Side-chain changes in a minibinder against a bacterial peroxiredoxin

The target was a bacterial protein annotated as a peroxiredoxin. Its site was a largely helical, hydrophobic patch bordered by loops and charged residues.

Target sequence: MLRRHVFTSDSSDTTGSDLRLFVAPHHPYHDGDRTLAKKLLIMLVNTDPRNGEELGAPFFQASVAAAMDYEVEVVCTATAGRLMKKGVAEKLVVKEGSPKTVYDFIKEAHEAGVKFLCCSPNLDLFDMTKEDLIPECSGIVGGAYVIEEVMEGDNTRVLSY

Starting minibinder, 93 residues: SEFDRAWEKVRNDPGDKKKIAEYLEQLEELLREMAEYLRENDLEEGSRRMLERLMRYLVEIIEKIKKHPGNIKYILKGKSIYNIFVRFKEFFQ

Co-folded model of the target and the binder:
């Protein structure tokens, strides 16, 4: 057996790094048919956006899951529904004194592939129209959406915050 | 930051070989910074495994960009991993 061990090339290709010391190169997820893709659904239900530290964990986990090529949706409901209204998230910070706003975190997650969804009852609750939604909001879902996804969806996992 | 400047240049002109090379240099620096962070910090096991997995993805993304220069999909993935690492450090301080 002669796998030319990962040592066949010296490390001169990248200055000061040897990526081979870190990598376990047998992760063959290429067989993942889209019909077999895992989906992470994150519910923001109890998260108070005025307390921005509570938003750090859900947005971090959403971004990590998207980077790992999972399908990721964040459903903003209850008090968190305000996050989808223009003008709200850019005035909030995750950590006092931080130069990054909550909206910066939303944009970063969206760029990573995360879909943000607004729950339809929140439109009335926060006096919003569809035109008031931030561009990173991928859609509006009905009140049963989460239940339908969890109970009838293929391979969906749920985290609630 | 130097990463943010390289990112802005390549996102606005993804076919430019010089800008791609500068961006790749920043991704390789990011990988070195992630490795250094792992060595200098006593992370709990789950966090360490997560960061190690992100480093493996970054290796793959660097190779994809070299093979497919200018492909915005892979360029965006590199930025996403950078953003995650920045927030990871903020979350675990």
């Amino acid at each position: 057996m002669l796998r030319r061990h990962v040592f066949t090339s010296d490390s001169s290709d990248t200055t000061g790094s040897d990526l081979r010391l870190f990598v376990a190169p047998h992760h063959p997820y290429h067989d993942g048919d889209r019909t077999l893709a895992k989906k992470l659904l994150i519910m923001l239900v109890n998260t108070d956006p005025r307390n921005g530290e509570e938003l750090g964990a859900p947005f971090f986990q959403a971004s990590v899951a998207a980077a790992m090529d999972y399908e990721v949706e964040v459903v903003c409901t209850a008090t968190a529904g305000r996050l989808m209204k223009k003008g709200v998230a850019e005035k909030l910070v995750v950590k006092e004194g931080s130069p990054k706003t909550v909206y910066d975190f939303i944009k970063e997650a969206h760029e990573a592939g995360v879909k943000f969804l607004c729950c339809s009852p929140n439109l009335d609750l926060f006096d919003m129209t569809k035109e008031d939604l931030i561009p990173e909001c991928s859609g509006i879902v009905g009140g049963a959406y989460v239940i339908e996804e969890v109970m009838e969806g293929d391979n969906t996992r749920v985290l609630s915050y | 930051s130097e990463f943010d400047r390289a990112w802005e240049k390549v996102r606005n002109d993804p076919g430019d070989k010089k800008k791609i090379a500068e961006y790749l240099e920043q991704l390789e620096e990011l990988l070195r910074e992630m490795a250094e962070y792992l060595r200098e910090n006593d992370l709990e096991e789950g966090s360490r495994r997560m960061l190690e997995r992100l480093m493996r993805y970054l290796v793959e993304i660097i190779e994809k960009i070299k093979k497919h220069p200018g492909n915005i999909k892979y360029i965006l993935k590199g930025k996403s991993i950078y953003n995650i690492f920045v927030r990871f450090k903020e979350f675990f301080q």

Helices 3 and 4 of the binder covered the patch. Binder M50, I84 and F88 gathered around target F60, while binder R53 and Y57 rested on target M68. Salt bridges joined binder K77 to target D69 and binder R87 to target E108.

All structures and outcomes here were computed, and none was measured in an assay. Each variant was compared with its parent, the best design up to that point.

M55I, in helix 3, made no appreciable difference to predicted binding. Although the pose moved, neither methionine nor isoleucine held a contact with the target, and the starting design remained the parent.

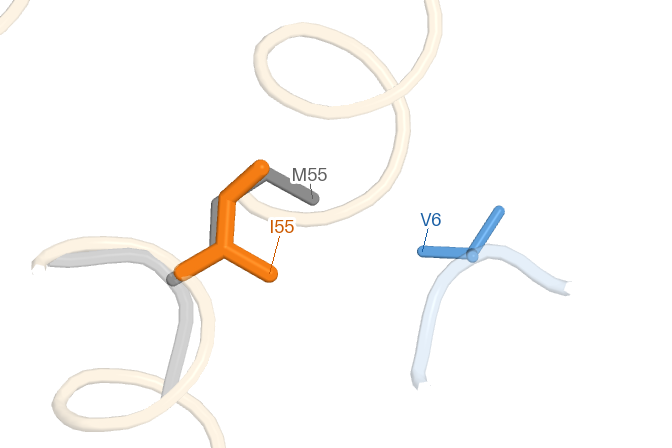
M55I near target V6, with the old binder superposed on the new pose; the old side chain is gray, the new one orange and target residues blue. Here and below, any dashes link polar atoms that lie close in one sampled model; the text counts only contacts that most of the models share.

F91W, in helix 4, was also neutral in the calculation and was not kept. The phenylalanine had only grazed target A57, whereas tryptophan lay against target G56 and V94 in a shifted pose. The larger ring found more to touch without any computed benefit.

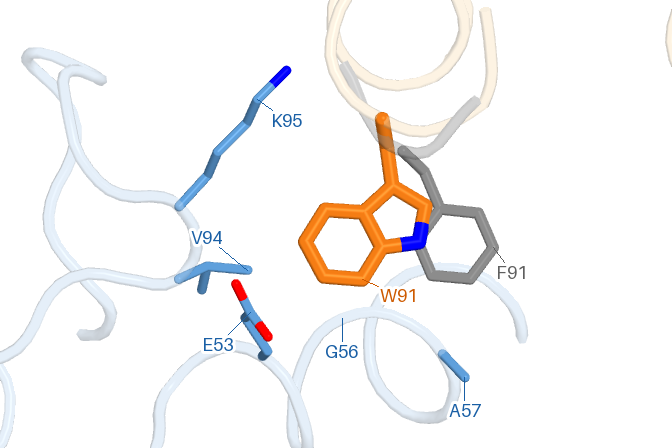
F91W with target E53, G56, A57, V94 and K95.

K77L was predicted to bind worse and was dropped. Leucine could not replace the salt bridge from this helix 4 lysine to target D69, and the binder could no longer be placed reliably. The charge pair probably helped to position the helix.

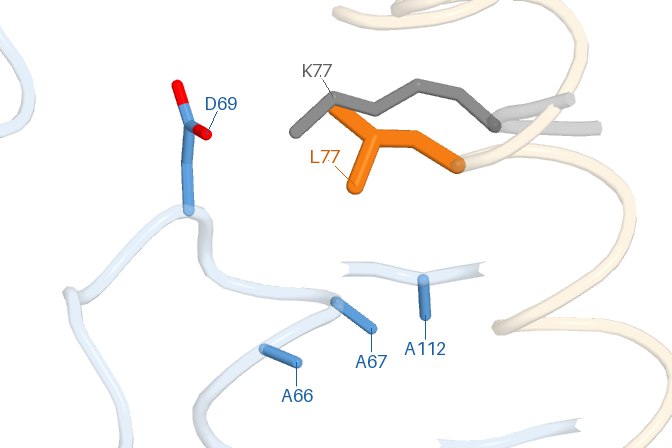
K77L with target A66, A67, D69 and A112.

The calculation favored R56E, which became the parent. Neither residue at this helix 3 position engaged the target consistently, so direct contacts did not explain the gain. The pose did change, perhaps in response to the reversed charge.

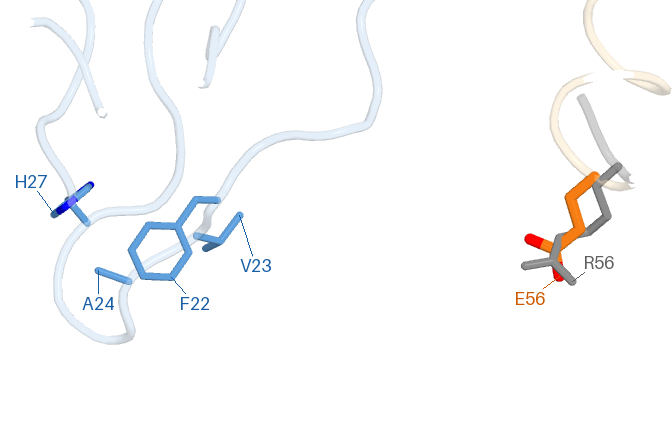
R56E with target F22, V23, A24 and H27.

K77R+I81L+F91E was expected to be a weaker binder than that new parent and was set aside. In the parent, binder K77 paired with target D69, binder I81 brushed target A67, and binder F91 now lay against target K95, S98 and F105. The variant had no dependable pose. Replacing a packed aromatic ring with a carboxylate was a plausible cost, but the three changes could not be separated.

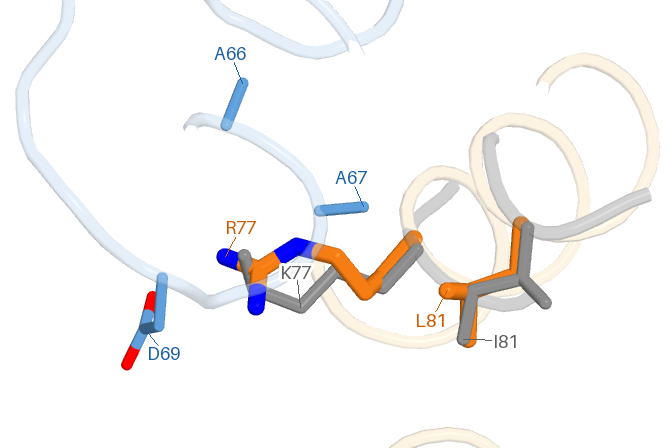
K77R and I81L with target A66, A67 and D69, the variant superposed on the parent's pose.

The predicted effect of L76Q was positive, and it was carried forward with R56E. Leucine at this helix 4 position had no lasting partner on the target, but after a shift in pose the glutamine leaned on target E111. A polar amide presumably suited this acidic edge better than a hydrocarbon did.

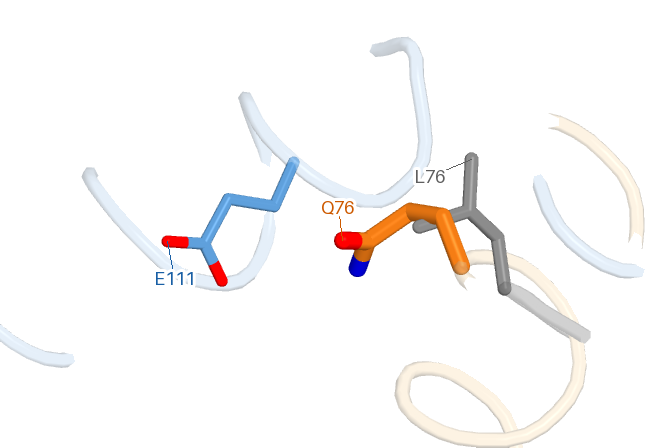
L76Q with target E111.

M50V was predicted to bind far worse, so methionine stayed. From helix 3 it had reached both F60 and V64 of the target, while valine touched only V64. The binder also moved: its F91 left target K95 and S98 for G56, and its F92 lost contact with target G56. The long, flexible methionine seemed to fill a space that a short, branched side chain could not.

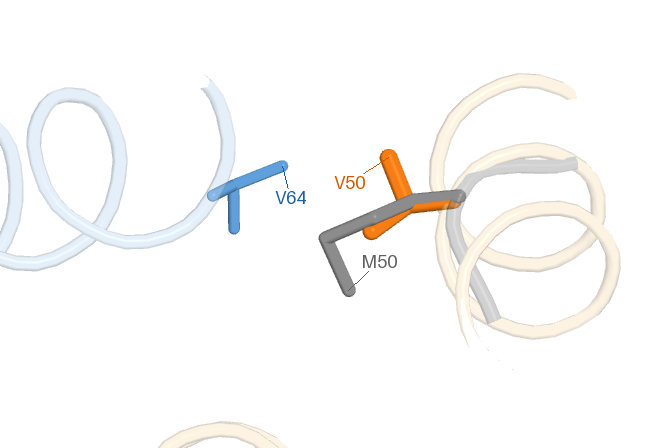
M50V with target V64, the old binder overlaid on the new pose.

R87N was strongly favored by the calculation and joined the parent. The helix 4 arginine had lain against target F60, K100 and F105 and formed a salt bridge with target E108, but this put its positive charge beside that of K100. Asparagine kept the contacts with both aromatic rings and hydrogen-bonded to K100 and E108. In the adjusted pose, binder K77 reached target A67, and binder E90 gained a backbone hydrogen bond with target K95 and a hydrogen bond to target S98. A neutral amide can both donate and accept, so it probably fitted between opposite charges well enough to outweigh the lost salt bridge.

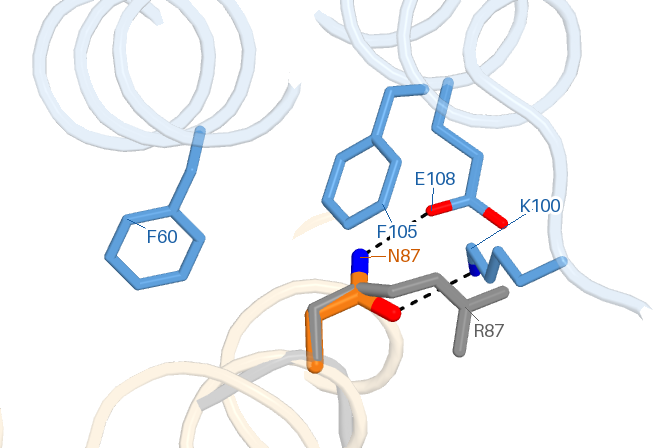
R87N with target F60, K100, F105 and E108, the old binder overlaid on the new pose.

I72L left predicted binding about where it was and was not retained. Neither isomer engaged the target from this part of helix 4. The pose shifted and binder K77 slipped off target A67, at no evident cost.

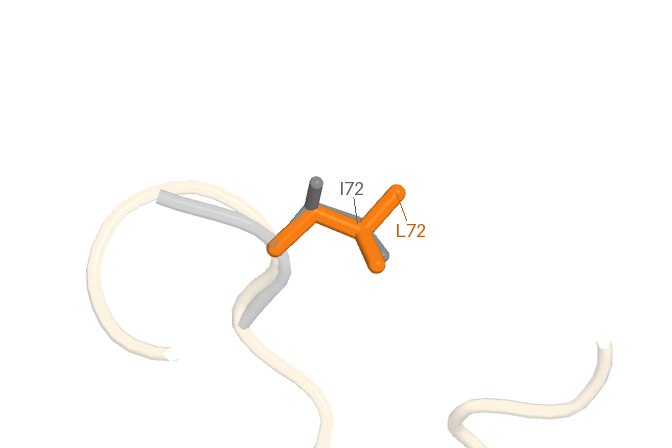
I72L, with no target residue near enough to be drawn.

I84K had a large negative predicted effect and was rejected. The isoleucine had sat at the center of the patch, against target F60, S63 and V64, and with lysine there was no credible placement of the binder. The likely reason was the cost of burying a charge on a mostly nonpolar surface.

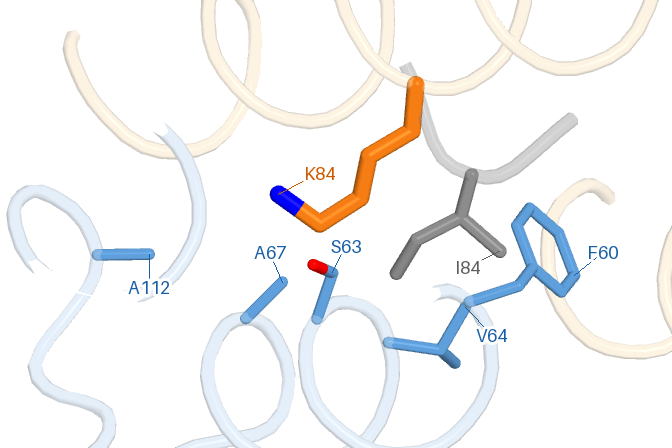
I84K with target F60, S63, V64, A67 and A112.

E56V was expected to bind about as well as the parent, which kept its glutamate. That side chain only skimmed target H27, whereas valine settled against it, but the closer contact brought no clear advantage.

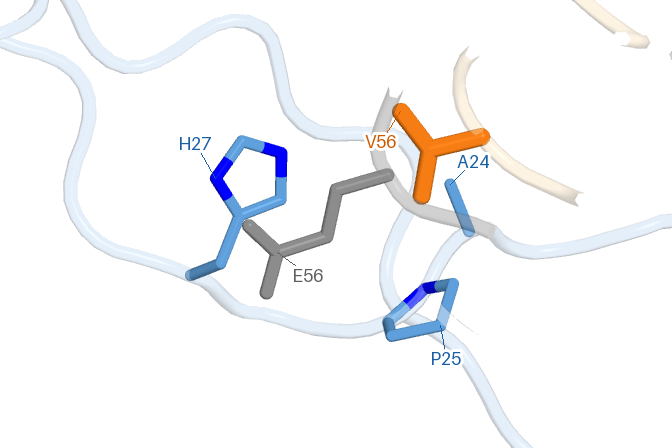
E56V with target A24, P25 and H27.

The calculation was likewise indifferent to E56Q, and the parent stood. The pose moved, and glutamine had no persistent contact with the target. Since glutamate, valine and glutamine fared alike, the earlier gain at binder position 56 probably owed more to removing arginine than to adding a negative charge.

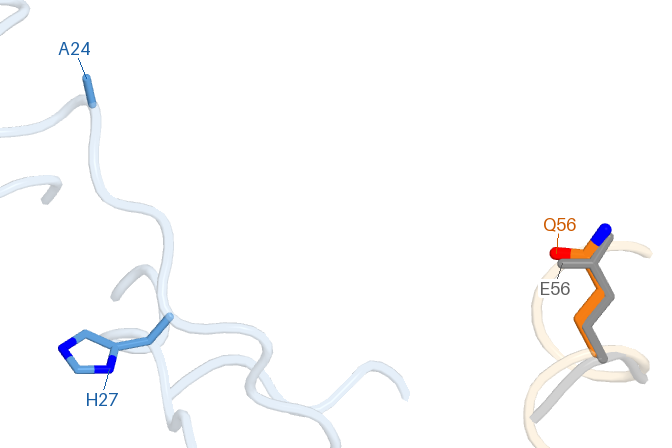
E56Q with target A24 and H27.

A35L+E60L+F88H was predicted to be a much weaker binder and was discarded. Binder position 35, in helix 2, lost a marginal contact with target L19, and binder position 60 exchanged packing against target Y29 for a glancing touch on H27. Binder F88 had rested on target F60, and histidine reached target F59 and F105 as well. The shifted pose added some contacts elsewhere, but binder Y57 lost its hydrogen bond to the backbone of target M68, and binder Q76 and K77 came away from target E111 and A67, respectively. A polar imidazole may have been a poor match for the aromatic cluster, though no variant tested it alone.

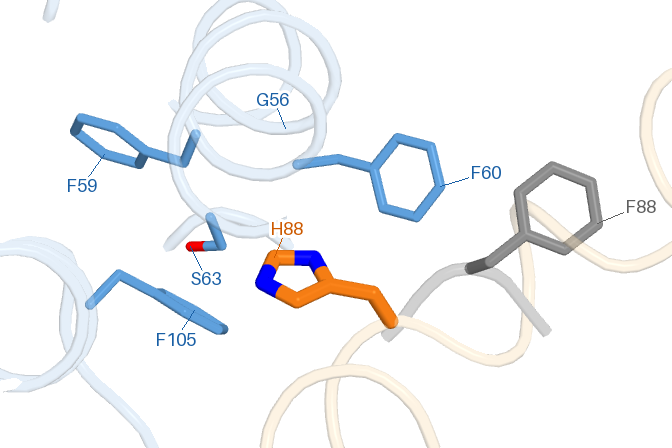
F88H with target G56, F59, F60, S63 and F105.

E63F+K77Y+F91S was heavily disfavored by the calculation, leaving the parent unchanged. Binder E63 had made no regular contact, but binder K77 had held target A67 and D69, and binder F91 had nestled among target V94, K95, S98, K100 and F105. No trustworthy pose emerged for the variant. Losing both a salt bridge and a well-packed ring could account for this, although each change's share was unknown.

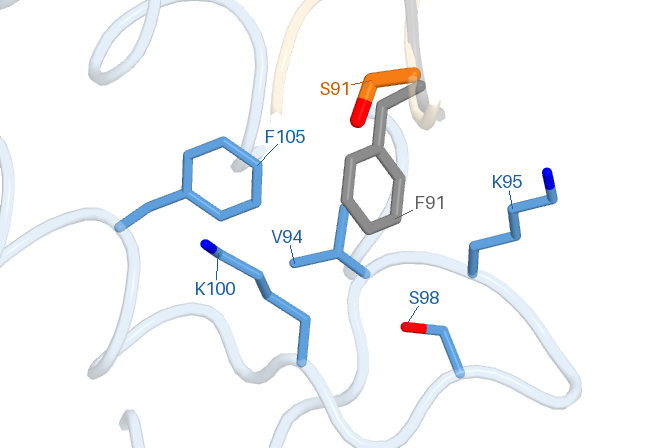
F91S with target V94, K95, S98, K100 and F105, the variant superposed on the parent's pose.

K19Y+Y57K+I75L was predicted to bind better, and all three changes were kept. Binder positions 19 and 75 had no stable target contact before or after. In helix 3, Y57 had touched target Y29 and M68 and hydrogen-bonded to the M68 backbone; lysine instead lay along target M68 and D69 and formed a salt bridge with D69. As the pose moved, binder L54 left target M68, and binder E60 came close to the like charge of target D69. The new salt bridge was the most visible explanation, but the gain belonged to the three changes together.

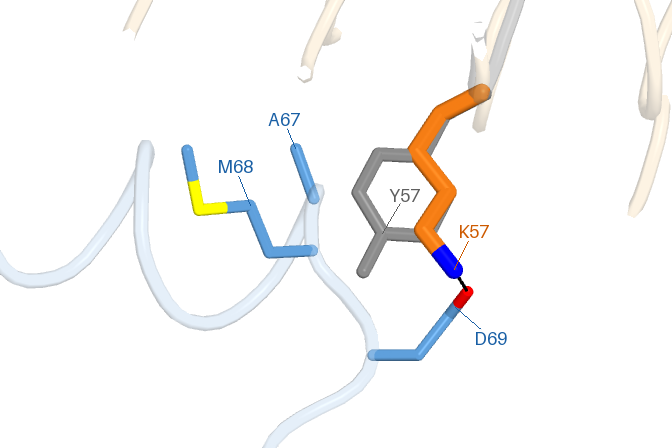
Y57K with target A67, M68 and D69, the old binder overlaid on the new pose.

That variant was the best overall, carrying K19Y+R56E+Y57K+I75L+L76Q+R87N relative to the start. It was predicted to bind far better than the starting design, with a confidently modelled interface.

Final sequence: SEFDRAWEKVRNDPGDKKYIAEYLEQLEELLREMAEYLRENDLEEGSRRMLERLMEKLVEIIEKIKKHPGNIKYLQKGKSIYNIFVNFKEFFQ

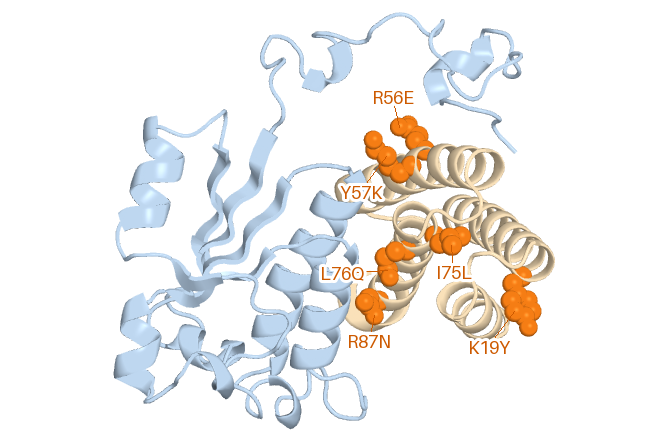
The final complex, with the target pale blue, the binder pale orange and the side chains that differ from the start as orange spheres.

Taken together, the predictions favored a hydrophobic center over target F60, V64 and F105. The binder supplied it with a long side chain at M50, an aliphatic one at I84 and aromatic rings at F88 and F92, while its F91 covered the target loop from V94 to K100. Shortening binder residue 50 or putting a charge at 84 was sharply disfavored. Polar replacements at 88 and 91 also fared poorly, though only in combination with other changes.

Around that center, the predictions favored polar side chains matched to the local charges. Target D69 was best served by lysine at binder position 77 and, less certainly, another at 57. Glutamine at binder 76 suited target E111, and asparagine at binder 87 suited the space between target K100 and E108. By the same calculations, arginine was best avoided at binder positions 56 and 87, and conservative swaps away from the interface, at 55 and 72, offered little.